The target was 3-hydroxyacyl-ACP dehydratase from Fulvivirga, an enzyme of bacterial fatty acid synthesis; the sequence used may represent a single domain.

Target sequence: MLNGSLYKINTCEDIDDQIEAELTLDQNHPIFEGHFPGQPVLPGVCLLEILKDLLNTYNDTEYVLRDGSNIKYMKMVDPRQSPELTFKINQKAEDDSLQVSATSYMTNGEANFKFKGLFVKE

The starting design was a 68-residue minibinder: EEVKFNPGDIEFKINFGGSSKEVKKQFEEMIKELEEEMKSASPEEKKMIQWVIQSLILLLKLYLKRNQ

Predicted structure:
């Protein structure tokens, strides 16, 4: 489980019908020693796992990724330069599914990751 | 199924709705496309592409563990 280890969710609130979540990366986490020595980079799979964790925290439900109709990787994240990420998430629930669009922003305000897709209850 | 290379980003689609065999084939095809693009990529683009490949490999492993 990466929440509370690799990163910590600082806030996760509904602001103007959009979920805004702020989190801090643990730049000293052992994952960064192996990925990569001398140049820490957040693994791309972690962005999807963070999105899932944020949705599950906000909704108090165990959703899992069913499909990503559009996933964009735009910037690699160095936790020493960008220790904080902000996710802005739109979601619409229908039965057991959750239609999601999200953008993640680095500490400097630039977008590093975008997602559109479907999550379903586990 | 589809990987798209743009200035400054890499886009793709993932669908876990099919059989495990179909999902695995989808990921293998995406990784093959990324590997082909890497042949003509700049050093900075190669880093990004390799990072995406590693992310796809890990994501597939997580899916297979959960569904196998």

The site comprised a strand segment (target V64–Y73), a helix bearing G44, V45, L48 and E49, and loops including H35, V41–P43 and M74–M76. The binder's second strand paired with target G68–Y73 through backbone hydrogen bonds, while its second helix lay across target G44, V45 and Y73. All structures and effects on binding were computational predictions, not measurements. Each mutant was built on and compared with the best design so far, termed the template. Substitutions always refer to the binder.

## Mutant 1

K13A, V52F and R66N together ranked worse than the starting design. Strand residue 13 lost its packing against target S69, while helix residues 52 and 66 lay against target Y73 and V64, respectively. The binder shifted, and its I10 lost a backbone hydrogen bond to target Y73, suggesting poorer strand pairing.

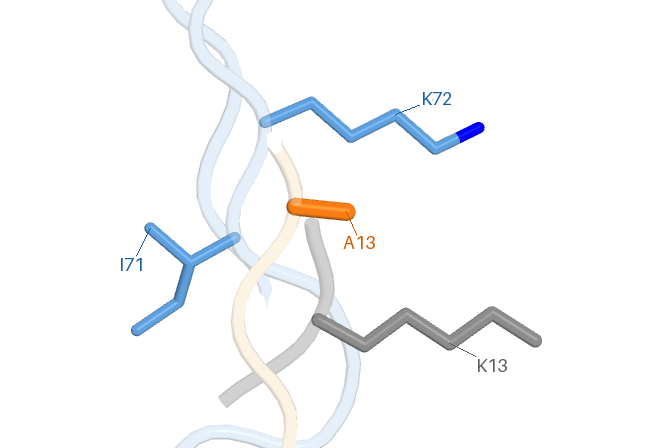
K13A near target I71 and K72, with the old binder superposed on the new pose (old side chain gray, new orange, target residues blue). Dashes in these pictures mark polar contacts in a single prediction; some don't hold up in repeat predictions, and the text doesn't count them.

## Mutant 2

The combination of P7G, F16L and W51F outperformed the template in silico. Loop residue 7 made no lasting target contact, and L16 preserved the contacts with target L65 and R66. On the helix, F51 gave up tryptophan's hydrogen bond to the target L42 backbone but still covered target V41, P43, G44, Y73 and M76, so a nonpolar ring apparently sufficed. Binder D9 gained a salt bridge to target K72. All three substitutions were carried forward.

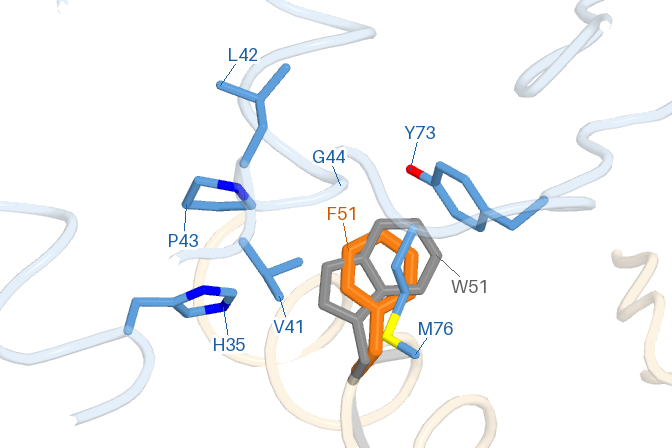
W51F among target H35, V41–G44, Y73 and M76.

## Mutant 3

With I14R, K47S and S55T, the design ranked far worse. R14 touched target L65 but lost isoleucine's packing against I71 and its backbone hydrogen bond to G68. T55 lost serine's hydrogen bond to target G44 and added bulk against V45 and Y73; residue 47 stayed peripheral. Placing a charge at a hydrophobic strand position was a plausible cost.

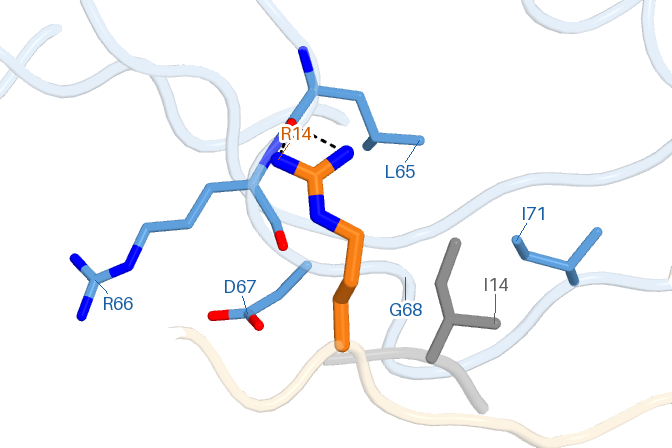
I14R beside target L65–G68 and I71.

## Mutant 4

E11Y, K13E and L58Y underperformed by a wide margin in silico. Strand residues 11 and 13 still met target K72 and S69, and helix residue 58 still met target V45. These unchanged contacts did not explain the result.

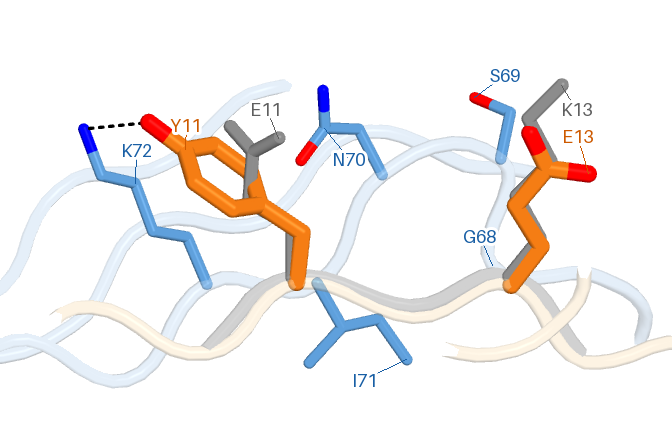
E11Y and K13E along target G68–K72.

## Mutant 5

A far worse ranking followed D9E, F12H, F51R and L62F. E9 and H12 retained their predecessors' contacts, and F62 added target V45. R51, however, lost target P43, G44 and Y73 while picking up F36. Arginine and histidine probably suited this nonpolar surface less well than phenylalanine.

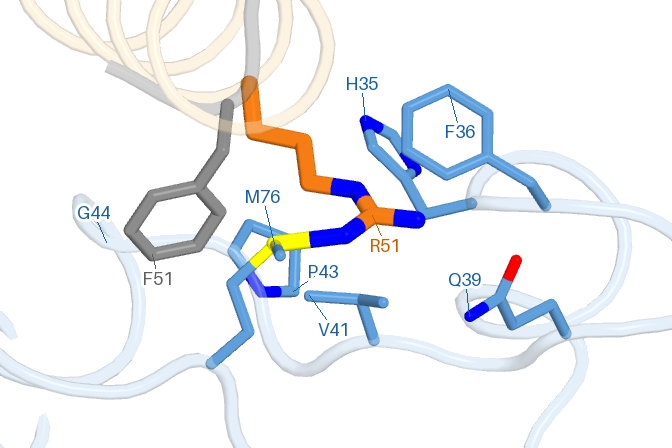
F51R near target F36, V41, P43, G44 and M76.

## Mutant 6

The mutant bearing D9V, L16V and S55D ranked far below the template. V9 lost the salt bridge to target K72, and the shorter V16 no longer reached target L65. D55 added hydrogen bonds to target V45 and Y73, but these may not have repaid the cost of burying a carboxylate.

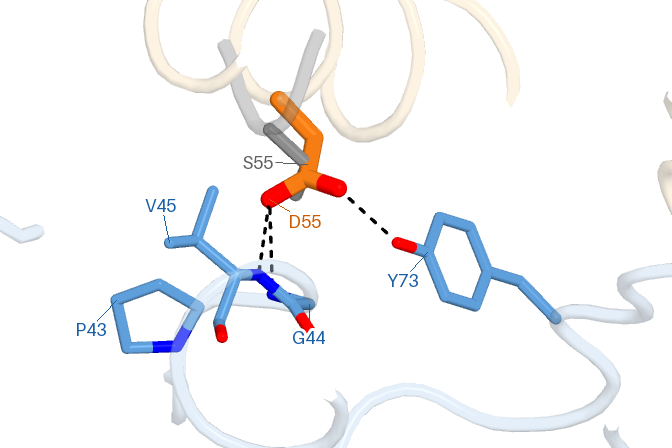
S55D against target P43–V45 and Y73.

## Mutant 7

E2N, K13P, I14V and S55A ranked better as a set. Loop residue 2 remained off the interface, P13 only grazed target G68 and S69, and V14 kept both the backbone bond to target G68 and the contact with I71. A55 exchanged serine's hydrogen bond for nonpolar contact with target G44 and Y73. A methyl group may have suited this tight space, although its contribution was not isolated. This mutant became the template.

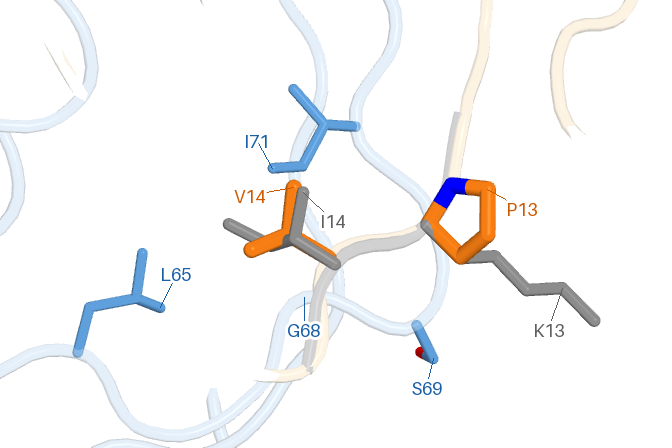
I14V and K13P beside target L65, G68, S69 and I71.

## Mutant 8

Introducing E11W, N15R and F51I gave a design that underperformed in silico. W11 and R15 lost hydrogen bonds to target N70 and R66, respectively. I51 touched target F36 but not P43, G44 or Y73, and binder L59 lost target V45 and L48, suggesting a less well-seated helix.

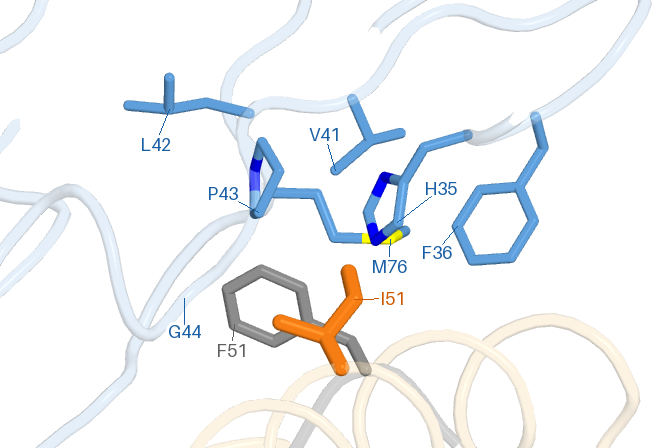
F51I near target F36, V41, P43, G44 and M76.

## Mutant 9

Four consecutive strand substitutions, D9W, I10E, E11L and F12M, ranked worse. The pairing slipped by one residue: W9 took over the backbone bond to target Y73, E10 met N70 and K72, and L11 assumed the former role of F12 against I71 and Y73. M12 was left with little contact, and the salt bridge to target K72 disappeared. The new sequence apparently favored a different register.

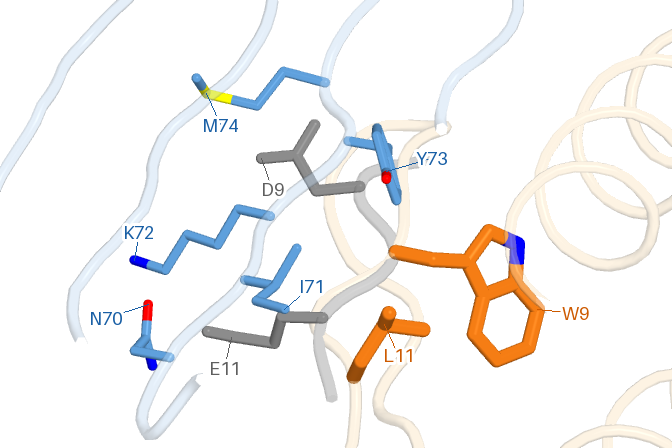
E11L and D9W along target N70–M74.

## Mutant 10

D9E, P13K, M30L and L58Q left the ranking essentially unchanged, and the template was retained. E9 preserved the salt bridge to target K72, K13 rested against target S69, and Q58 still met target V45. Residue 30, in the first helix, lay away from the target. These positions appeared to allow some variation.

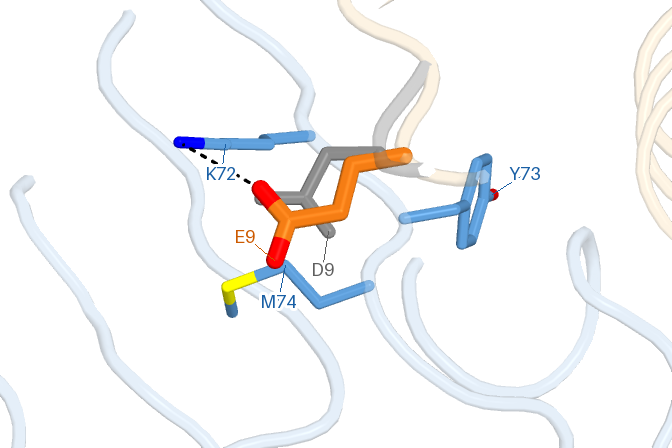
D9E beside target K72, Y73 and M74.

## Mutant 11

In silico, E11I, P13Y and L16Q underperformed severely. I11 could not hydrogen-bond to target N70, although Y13 now touched it. Q16 gained a backbone bond to target D67 but lost L65, and binder M48 lost target Y73 and M74. Reduced hydrophobic contact in both regions may have outweighed the gains.

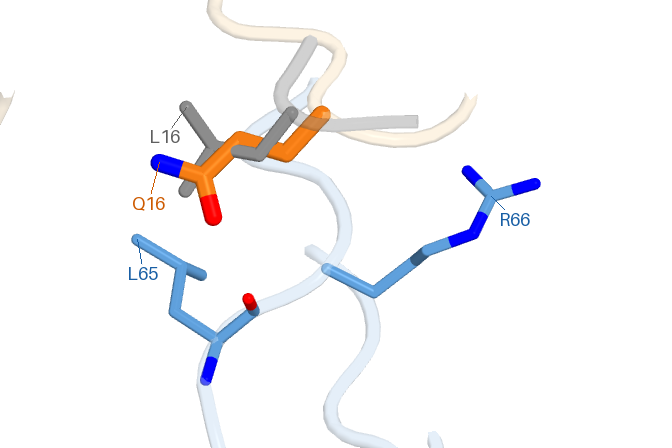
L16Q near target L65 and R66.

## Mutant 12

D9K, N15E, F51L and L59I ranked far worse. K9 forfeited the salt bridge to target K72, and E15 traded a hydrogen bond to target R66 for proximity to the like-charged D67. L51 lost target P43, G44 and Y73, while I59 lost target V45. Both electrostatics and helix packing probably suffered.

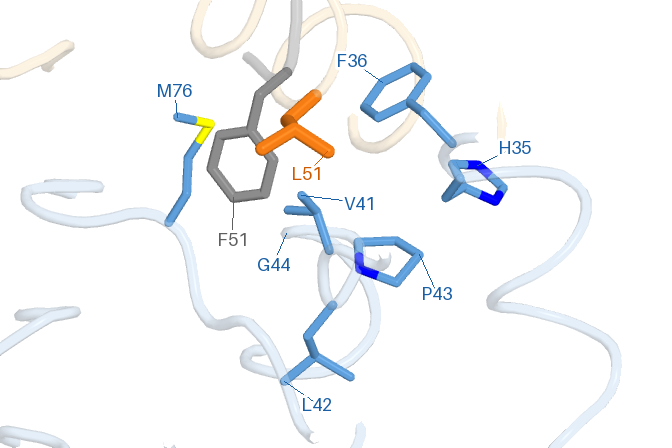
F51L near target F36, V41, P43, G44 and M76.

## Mutant 13

The design carrying F12Q, N15P, K47L and R66L also ranked far worse. Q12 kept its backbone bond but lost side-chain contact with target I71 and Y73. P15 gave up the hydrogen bond to target R66, as did the adjacent backbone of binder L16, consistent with proline distorting the strand end. L47 gained target M76, whereas L66 lost target V64.

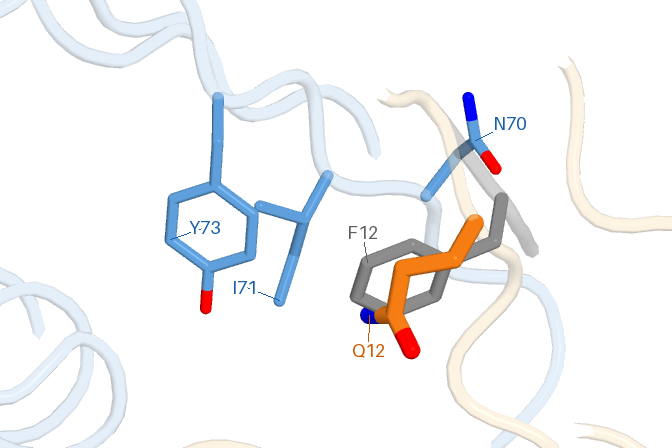
F12Q beside target N70, I71 and Y73.

## Mutant 14

Three aromatic substitutions, D9Y, F12W and N15Y, greatly underperformed the template in silico. The tyrosines removed the salt bridge to target K72 and the hydrogen bond to target R66. W12 still contacted target I71 and Y73, but binder M48 lost Y73 and M74, possibly because the larger ring crowded the helix.

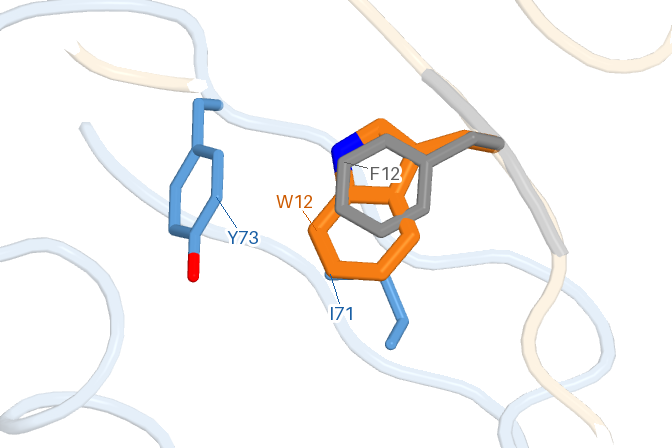
F12W against target I71 and Y73.

## Mutant 15

F12R, A55L and R66D ranked far worse. No reliable binding arrangement was predicted, so new contacts could not be assigned. In the template, these residues had met target I71 and Y73, G44 and Y73, and V64, respectively. A buried charge at 12 or excess bulk at 55 could have been responsible.

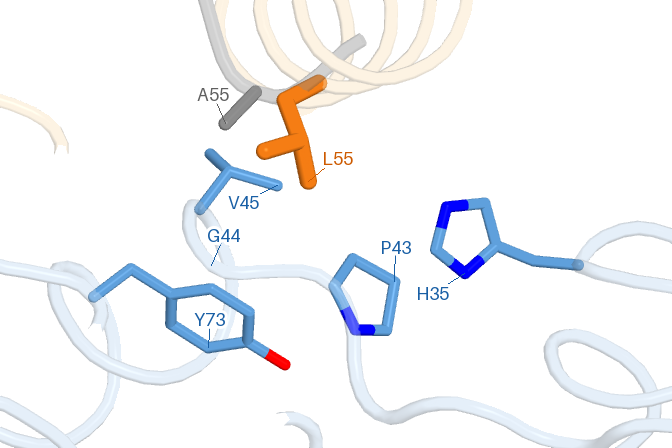
A55L near target H35, P43–V45 and Y73.

## Mutant 16

Combining I10S, A55S, L58F and L62R yielded a far worse rank. S10 retained the backbone bond to target Y73, S55 hydrogen-bonded to target V45 and Y73, F58 added target P43, and R62 formed a salt bridge with target E49. However, binder V52 lost target Y73 and binder E11 lost target K72. The added bulk and polarity may have disturbed the helix's fit.

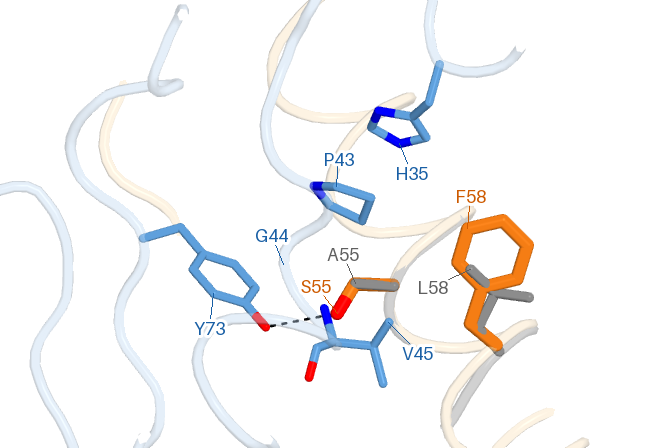
A55S and L58F near target H35, P43–V45 and Y73.

## Mutant 17

E11T, F12L, L62M and R66N ranked about level with the template, which was kept. T11 lost the hydrogen bond to target N70, and N66 no longer touched target V64, suggesting that neither contact was essential. L12 held target I71 but not Y73, while M62 still met target E49. Retaining hydrophobic side chains at 12 and 62 may have been sufficient.

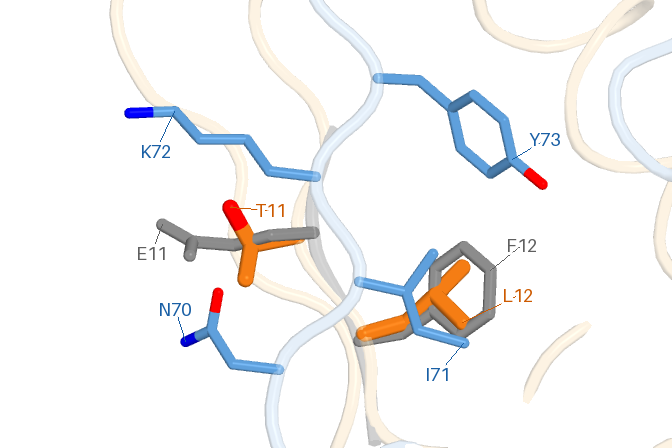
F12L and E11T along target N70–Y73.

## Mutant 18

With F12R, P13A and G17W, the mutant underperformed drastically in silico. Again, the binder could not be placed reliably. Residues 13 and 17 had been marginal to the interface, whereas F12 had lain against target I71 and Y73. F12R was shared with mutant 15, making it the likeliest cause, though it was never tested alone.

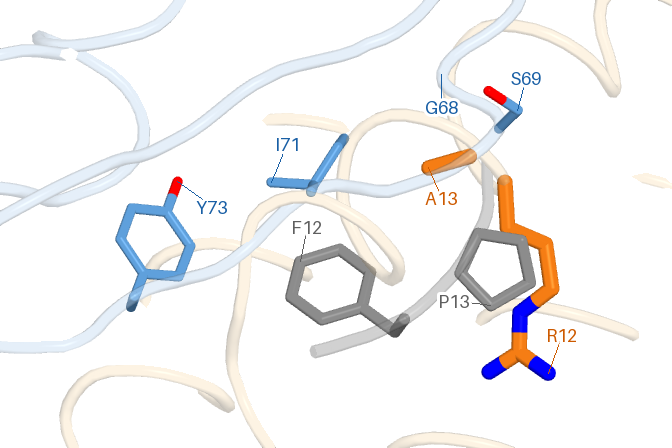
F12R and P13A, superposed on the earlier design's pose, near target G68, S69, I71 and Y73.

## Mutant 19

E11Y, F51I and Q54N ranked worse. Y11 hydrogen-bonded to target K72 instead of N70, and N54 remained peripheral. I51 reached target H35 and F36 but lost P43 and G44, while binder F12 and A55 both lost target Y73. As in mutant 8, isoleucine seemed an incomplete replacement for the ring.

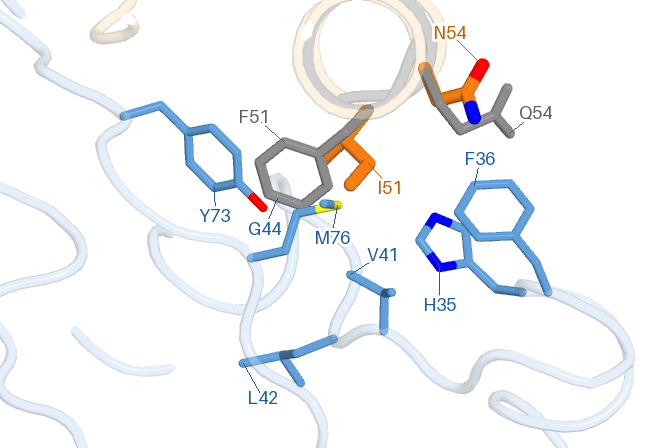
F51I and Q54N near target H35, F36, V41, G44, Y73 and M76.

## Final design and predicted preferences

Mutant 7 was the best design overall, ranking better than the start with a confidently predicted interface. It carried E2N, P7G, K13P, I14V, F16L, W51F and S55A.

Final sequence: ENVKFNGGDIEFPVNLGGSSKEVKKQFEEMIKELEEEMKSASPEEKKMIQFVIQALILLLKLYLKRNQ

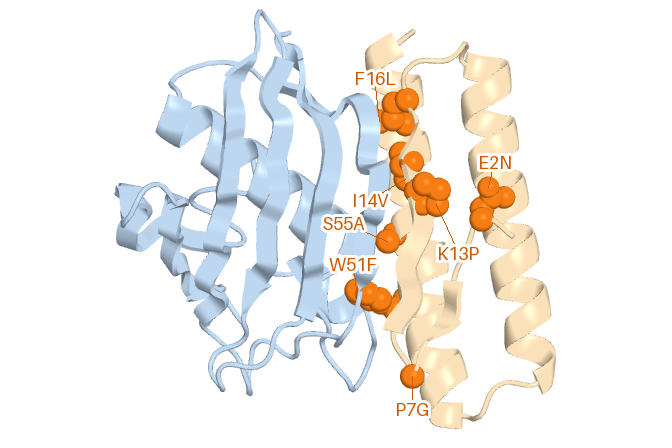
The final complex, with the target pale blue, the binder pale orange and side chains differing from the start as orange spheres.

Because substitutions were made in groups, preferences at individual positions remained inferences. The predictions favored a binder strand paired in register with target R66–Y73, presenting phenylalanine or leucine at 12 and a compact hydrophobe at 14 toward target I71, and leucine at 16 toward target L65. An acidic residue at 9 complemented target K72, and asparagine at 15 suited target R66.

On the binder helix, they favored phenylalanine at 51 over target V41, P43, G44, Y73 and M76, alanine at 55 against target G44 and Y73, and leucine at 59 against target V45 and L48. Leucine or glutamine was tolerated at 58, and leucine or methionine at 62. The predictions disfavored polar or charged side chains at 12 and 14, loss of the ring at 51, bulk or charge at 55, and aromatic residues at 58 and 62, even where these came with new hydrogen bonds or contacts.